# Side-chain edits in a minibinder against a Dyadobacter lipocalin

The target was a lipocalin family protein from Dyadobacter, and the sequence used may represent a single domain.

Target sequence: MTKLLFALTIPLFLLACKKDSPKPDPTIQTIVGTWKHTAYEKNVNGVKTWAPIDVEPHYMTFRSDGLIVDSNGLPQCCAPKAYYVNGVLFEVQPKETVPVNDQCGLVDCISCDTWNIEQTENELIVTICQPHNLKSKYIRE

Its binding site combined strands, loops and a short helical stretch, and was engaged by a helical minibinder of 82 residues.

Starting design: GKKEEALKILKKIGYKTIQGLVMQGEDNPDEVVAKIKPDFEAIKKLGMTDLLKRFLRINIKYVPHALIRLIYHAALKYVESQ

Backbone model:
Amino acid sequence: MTKLLFALTIPLFLLACKKDSPKPDPTIQTIVGTWKHTAYEKNVNGVKTWAPIDVEPHYMTFRSDGLIVDSNGLPQCCAPKAYYVNGVLFEVQPKETVPVNDQCGLVDCISCDTWNIEQTENELIVTICQPHNLKSKYIRE
Amino acid sequence: GKKEEALKILKKIGYKTIQGLVMQGEDNPDEVVAKIKPDFEAIKKLGMTDLLKRFLRINIKYVPHALIRLIYHAALKYVESQ
């Protein structure tokens, strides 16, 4: 009496541990990705109010190494070399040579060494060192 | 030359005029653009309108400050309507 054993060997293919990028520093882990500028703070008779962005939106992308880039992967002009995320300083130190973005020479940058980023779930509140502490709101894409 | 002269005007527009007005509390993009229209005409008279439009588009793309970027949007809309 011959037992036909159909041993279906399940192929244990480790189907591709694809490393898309290095693991981010814990400080910036939650801000990695693309963010849409949706609102800005304006001062109306001494009261700060949120106003919507009602023109074509601006996007900001944080890479896993913390470099801020545009939609083509080129460095964002006016980006700081360091920024605070929820009160913790992160210094941007890419491990590979950063490509040059030739367009930045025409950009009217405010001289700011650091930005302040307050991140909650799907929202960033970004303060650039403007004297009036007016803020920008970004929403995760 | 004409390009260098236009670049000096563009630097004045950004650094001294737009940033200065925003820091003083100006918050209406059309009112800011109205104050820089003579500079746009000066660049046009130099034959450098394409440089002006490129400057405005690049600043729209890269300036992270919301109100300043909205001013550049309003400026480009004005310049393209001329």

The target's strands presented H37, Y40, H58 and D70, its helix carried Q103 and L106, and its loops supplied V55, V107, D108, I110 and P131. The binder met this mixed polar and hydrophobic surface with helices 1, 3 and 4 and the loop joining the last two.

All structures and effects on binding were computed by a predictive model, and none was measured. Each mutant was made from the running best, initially the starting design, and compared with it.

## Y62K

According to the structural model, Y62K in helix 3 left binding about the same. The tyrosine had hydrogen-bonded to target D70 and Q103 and lain against C77 and V107. Lysine kept that packing and the Q103 bond, and formed a salt bridge with D70, which may have compensated for losing the ring. The edit was not kept.

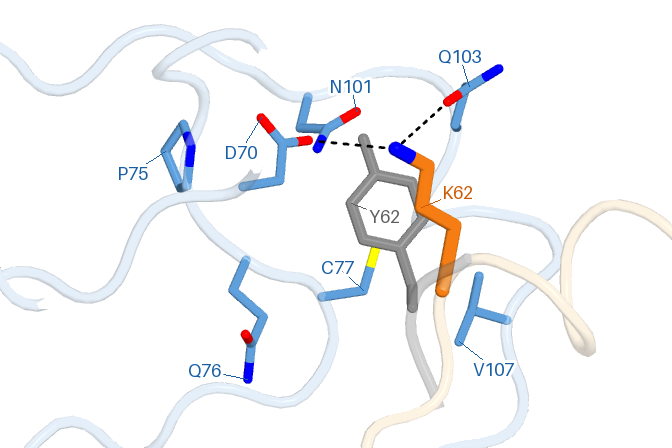
Y62K near target D70, C77, Q103 and V107, with the old side chain gray, the new one orange and target residues blue. Each close-up shows one of several predicted models, with close polar atoms joined by dashes; the text counts only contacts that most of the models share.

## Q19N

When Q19N was tried in helix 1, predicted binding held steady. Glutamine had hydrogen-bonded to target D108 and touched I110, whereas asparagine, one methylene shorter, only grazed that loop. These contacts apparently contributed little in the starting design, which remained the running best.

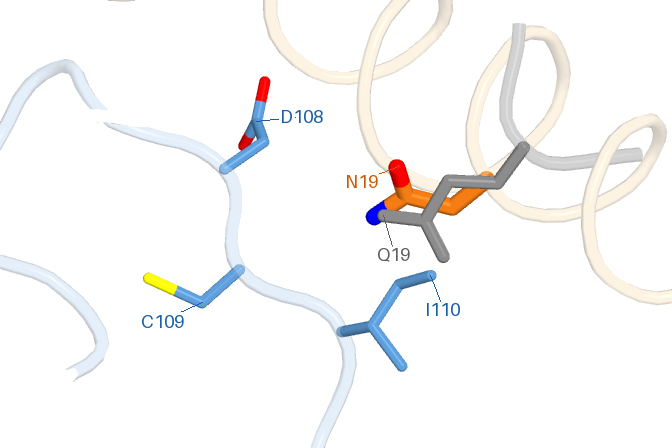
Q19N beside target D108, C109 and I110.

## R69N

The R69N edit in helix 4 spared predicted affinity. Arginine had hydrogen-bonded to target H37 and rested against both H37 and H58, while asparagine made no lasting contact. The contacts did not explain why this loss was tolerated, and the edit was set aside.

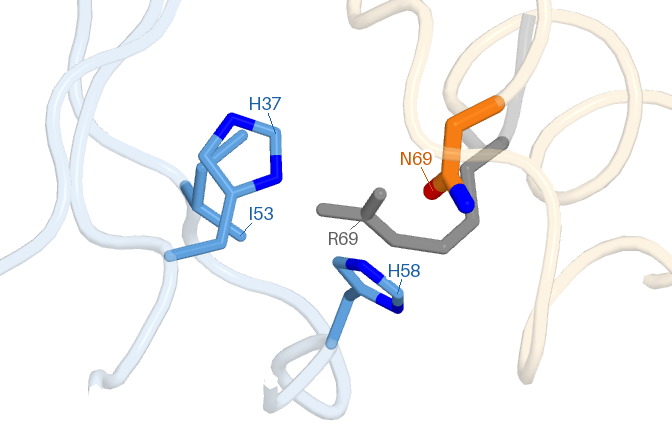
R69N with target H37, I53 and H58.

## D27L

Once D27L was introduced, the modelled binder was neither appreciably tighter nor weaker. This loop aspartate had only brushed target K42 and N43, and leucine found no stable partner, suggesting a position too peripheral for its charge to matter much. The starting design stayed in place.

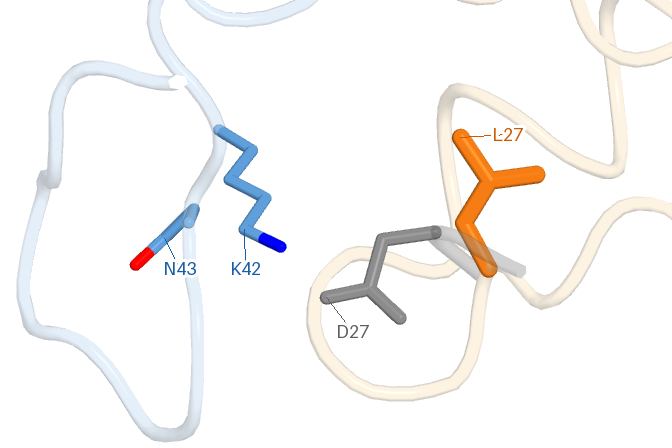
D27L near target K42 and N43.

## F55S

In the structural model, F55S in helix 3 increased binding. Phenylalanine had leaned on target L106, which serine scarcely reached. Elsewhere, binder K11 gained a salt bridge with target D108 and a hydrogen bond to the G105 backbone, while binder Y15 met D108 as Q19 lost contacts there. Removing the bulky ring may have let this target segment settle differently against the binder. The mutant became the running best.

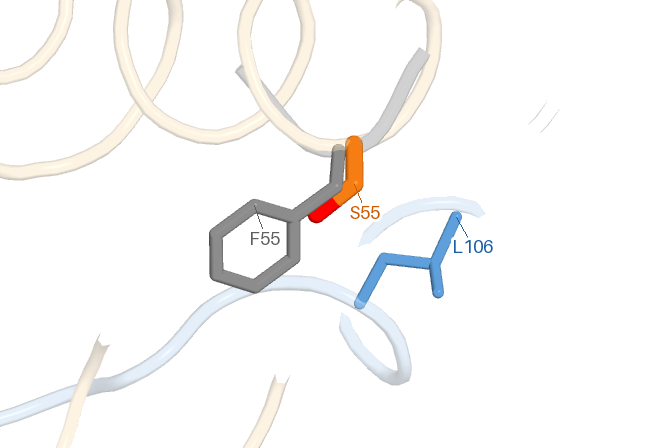
F55S beside target L106.

## L70K

With L70K in helix 4, predicted binding dropped sharply. Like leucine, lysine lay against target Y40 and V55, and it added a salt bridge with target D54, although binder K11 lost its bridge to D108. Placing a charge at a hydrophobic patch probably cost more than the new ion pair returned. Leucine was retained.

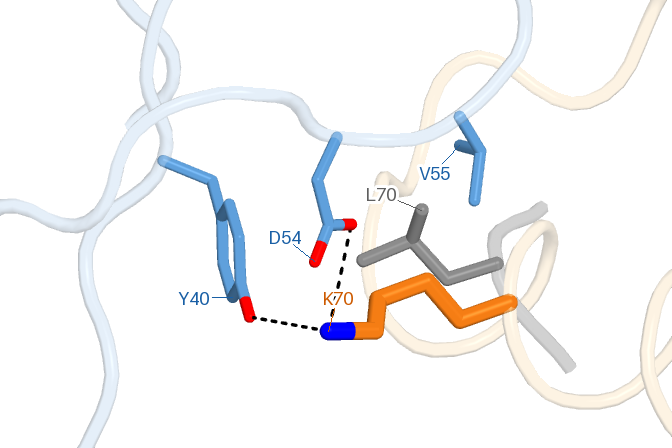
L70K with target Y40, D54 and V55.

## R69K

The R69K edit severely compromised predicted affinity. Lysine still touched target H37 but lost arginine's hydrogen bond to it and the contact with target H58. Binder K11 and Y15 also let go of target D108, while Q19 regained contacts there. Positive charge alone was evidently no substitute for the flat guanidinium group, and the edit was discarded.

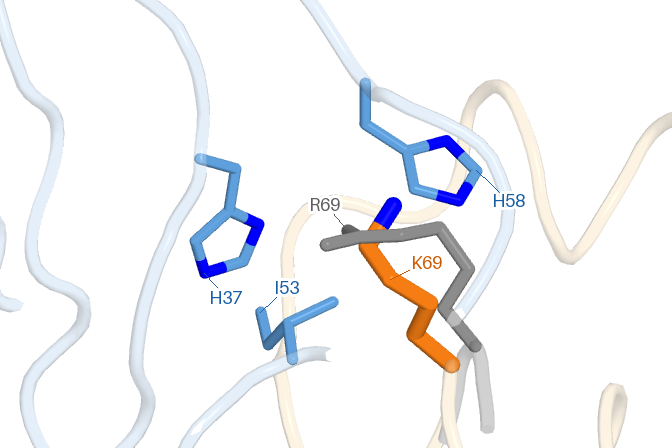
R69K with target H37, I53 and H58.

## I58L

Once I58L was introduced in helix 3, the design became a tighter binder in the model. Both isomers contacted target Q103 and L106, so the differences lay around them. Binder L51 and R54 closed on target L106, and S55 hydrogen-bonded to its backbone, although binder K61 and Y62 lost some contacts. Leucine branches farther from the backbone and suits helices better, which may have improved the fit. The running best now carried F55S and I58L.

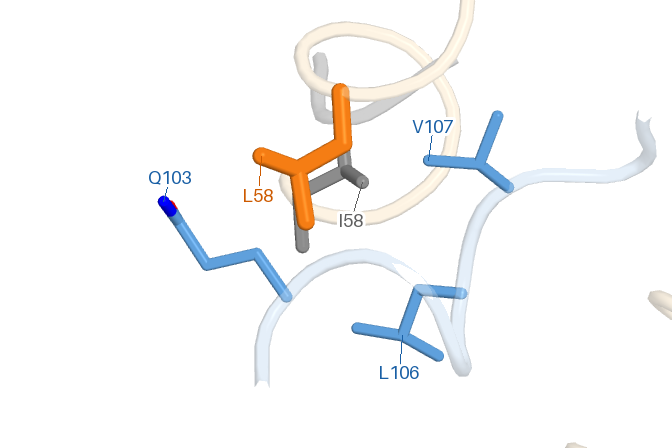
I58L beside target Q103, L106 and V107.

## Y62D

According to the model, Y62D greatly decreased binding. Aspartate still touched target C77 and V107 but lost tyrosine's hydrogen bonds to D70, N101 and Q103. Binder K61 regained a salt bridge with target D70. Since lysine had been tolerated at position 62 earlier, the likely problems were short reach and a negative charge near D70. Tyrosine stayed.

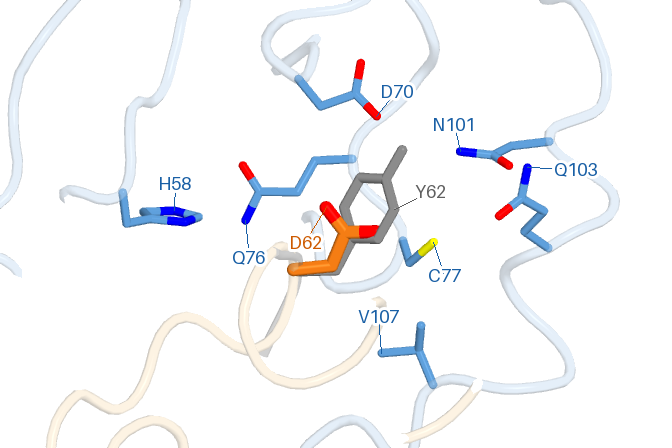
Y62D among target D70, C77, N101, Q103 and V107.

## H73M

When H73M was tried in helix 4, computed binding fell steeply. Histidine and methionine both rested on target V55, so the local contact did not explain the result. Farther away, binder H65 and I68 lost contact with target I110 while M23 gained it, hinting at a wider shift. The edit was rejected.

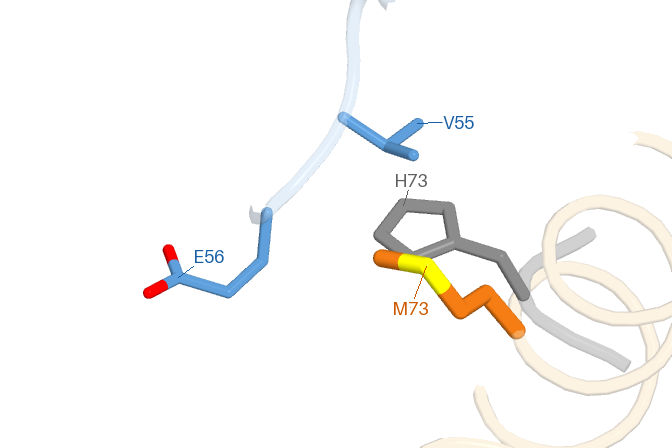
H73M near target V55 and E56.

## G25Y

The G25Y edit, in a binder loop, left predicted affinity essentially intact. Glycine had skimmed target H132, and the much larger tyrosine formed no persistent contact. Gains and losses elsewhere may have balanced, as when binder I18 reached target I110 and binder M23 left target P131. The running best was unchanged.

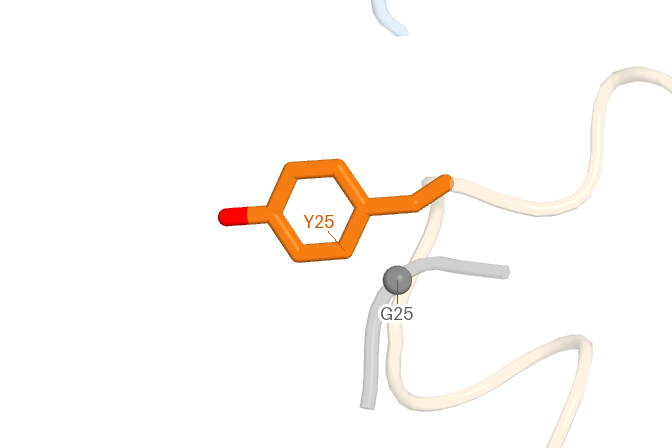
G25Y with the old binder laid onto the new pose and no target residue close enough to be drawn.

## K61P

Once K61P was introduced in helix 3, the design was predicted to be a far weaker binder. The backbone hydrogen bond to target H58 survived, but binder L51 and S55 lost their hold on target L106, and Q19 its bond to the target D108 backbone. Proline lacks an amide hydrogen and may have distorted the helix. Lysine was kept.

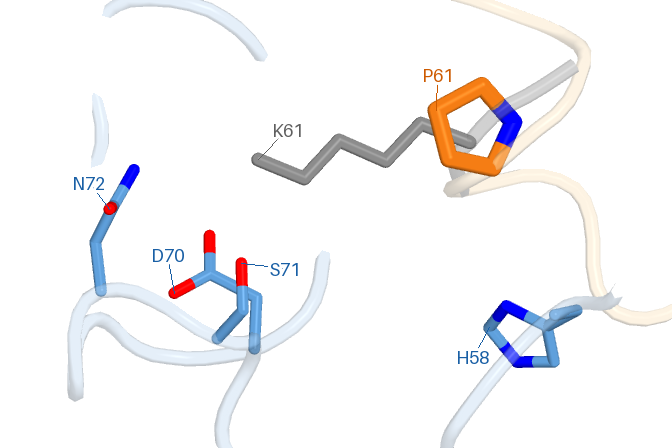
K61P with target H58, D70, S71 and N72.

## L10W

The structural model indicated that L10W in helix 1 decreased binding by a large margin. Leucine had hardly reached target D108. Tryptophan hydrogen-bonded to the backbone of target L106, but binder R54 and S55 lost their contacts with that residue, and Y15 left target D108. The large indole may have crowded a better arrangement, and it was not carried forward.

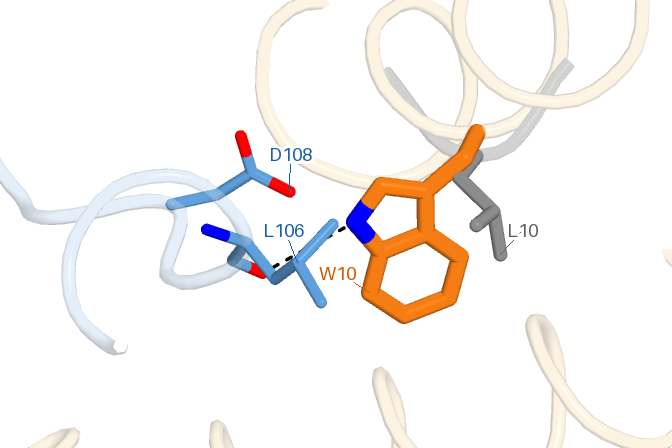
L10W beside target L106 and D108.

## R69N with F55S and I58L

When R69N was tried on this running best, predicted binding dropped. As before, asparagine gave up the hydrogen bond to target H37 and the packing against H37 and H58. The same loss had been tolerated in the starting design, suggesting that the intervening edits had made the interface more dependent on arginine. R69 was retained.

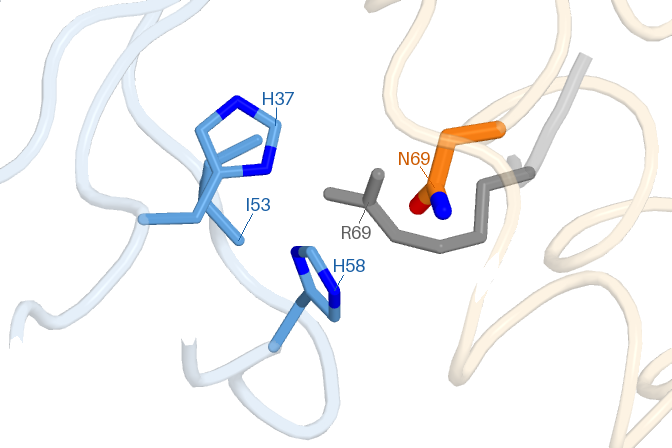
R69N near target H37, I53 and H58.

## L67P

The L67P edit, near the start of helix 4, boosted predicted affinity. Leucine had lacked a steady partner, whereas proline sat against target Y40. Binder Q19 also reached target I110, binder H65 met target I128, and binder K61 formed a salt bridge with target D70. A helix's first turn accommodates proline well, which may have helped seat the neighboring loop. L67P joined F55S and I58L in the running best.

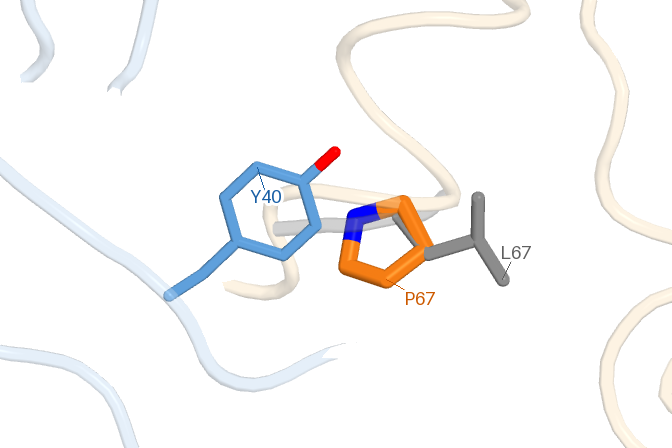
L67P beside target Y40.

## P67S

Once P67S was introduced, the modelled binder was about as tight as before. Serine only grazed target Y40, so proline's packing there was probably not the main source of the preceding gain. Both residues are compact and common at helix starts, which may be their shared advantage over leucine. Proline remained in the running best.

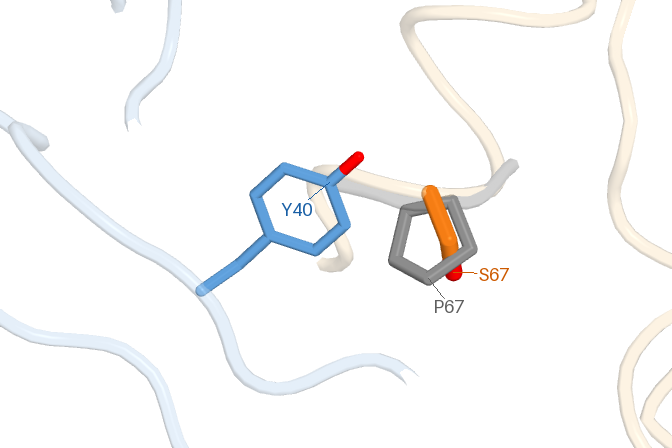
P67S beside target Y40.

## A66R

According to the structural model, A66R in helix 4 strongly decreased binding. Arginine kept alanine's contact with target Y40, reached I53 and formed a salt bridge with D54. However, binder K61 lost its backbone hydrogen bond to target H58, and binder L70 left target V55. The long side chain may have wedged the surfaces apart, and the edit was dropped.

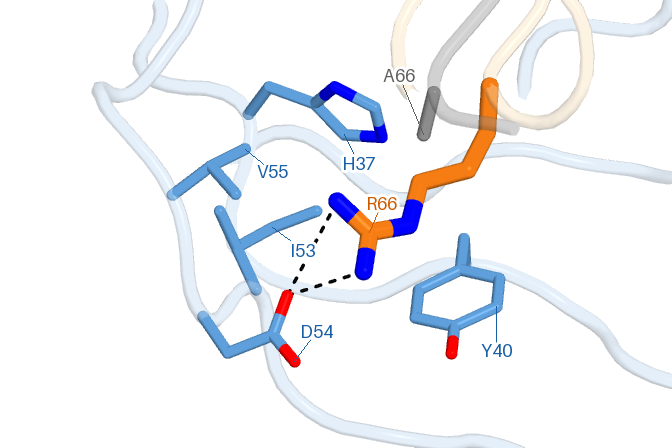
A66R among target Y40, I53, D54 and V55.

## The final design and the target's preferences

The best design overall carried F55S, I58L and L67P. It was predicted to bind far better than the starting design, and its interface was modelled with confidence.

Final sequence: GKKEEALKILKKIGYKTIQGLVMQGEDNPDEVVAKIKPDFEAIKKLGMTDLLKRSLRLNIKYVPHAPIRLIYHAALKYVESQ

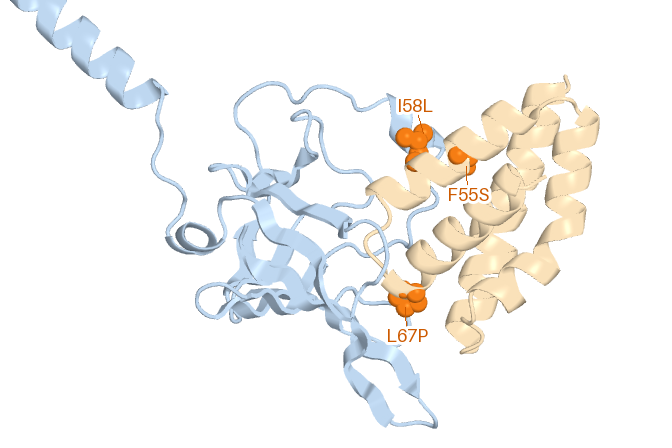
The final complex, with the target pale blue, the binder pale orange and the side chains changed by F55S, I58L and L67P as orange spheres.

The predictions favored a close fit of binder helix 3 around target L106, with a small serine at position 55, leucine at 58, and packing from L51 and R54. Binder S55 and N59 hydrogen-bonded to the target backbone there. Position 62 appeared to need a long polar side chain able to reach target D70 and Q103, a role filled by tyrosine or, in the starting design, lysine.

Along binder helix 4, the predictions favored compact residues at 66 and 67 facing target Y40, hydrophobic leucine at 70 against target Y40 and V55, arginine at 69 beside target H37 and H58, and histidine over methionine at 73. Binder P64, H65 and I68 covered the hydrophobic surface around target I110, W115 and I128, although no alternatives were tested there.

The predictions disfavored an acid at binder position 62, lysine at 69 or 70, added bulk at 10 or 66, and proline at 61. Both mutants that gained a salt bridge to target D54 were predicted to bind far more weakly, suggesting that preserving the surrounding fit mattered more than adding an ion pair.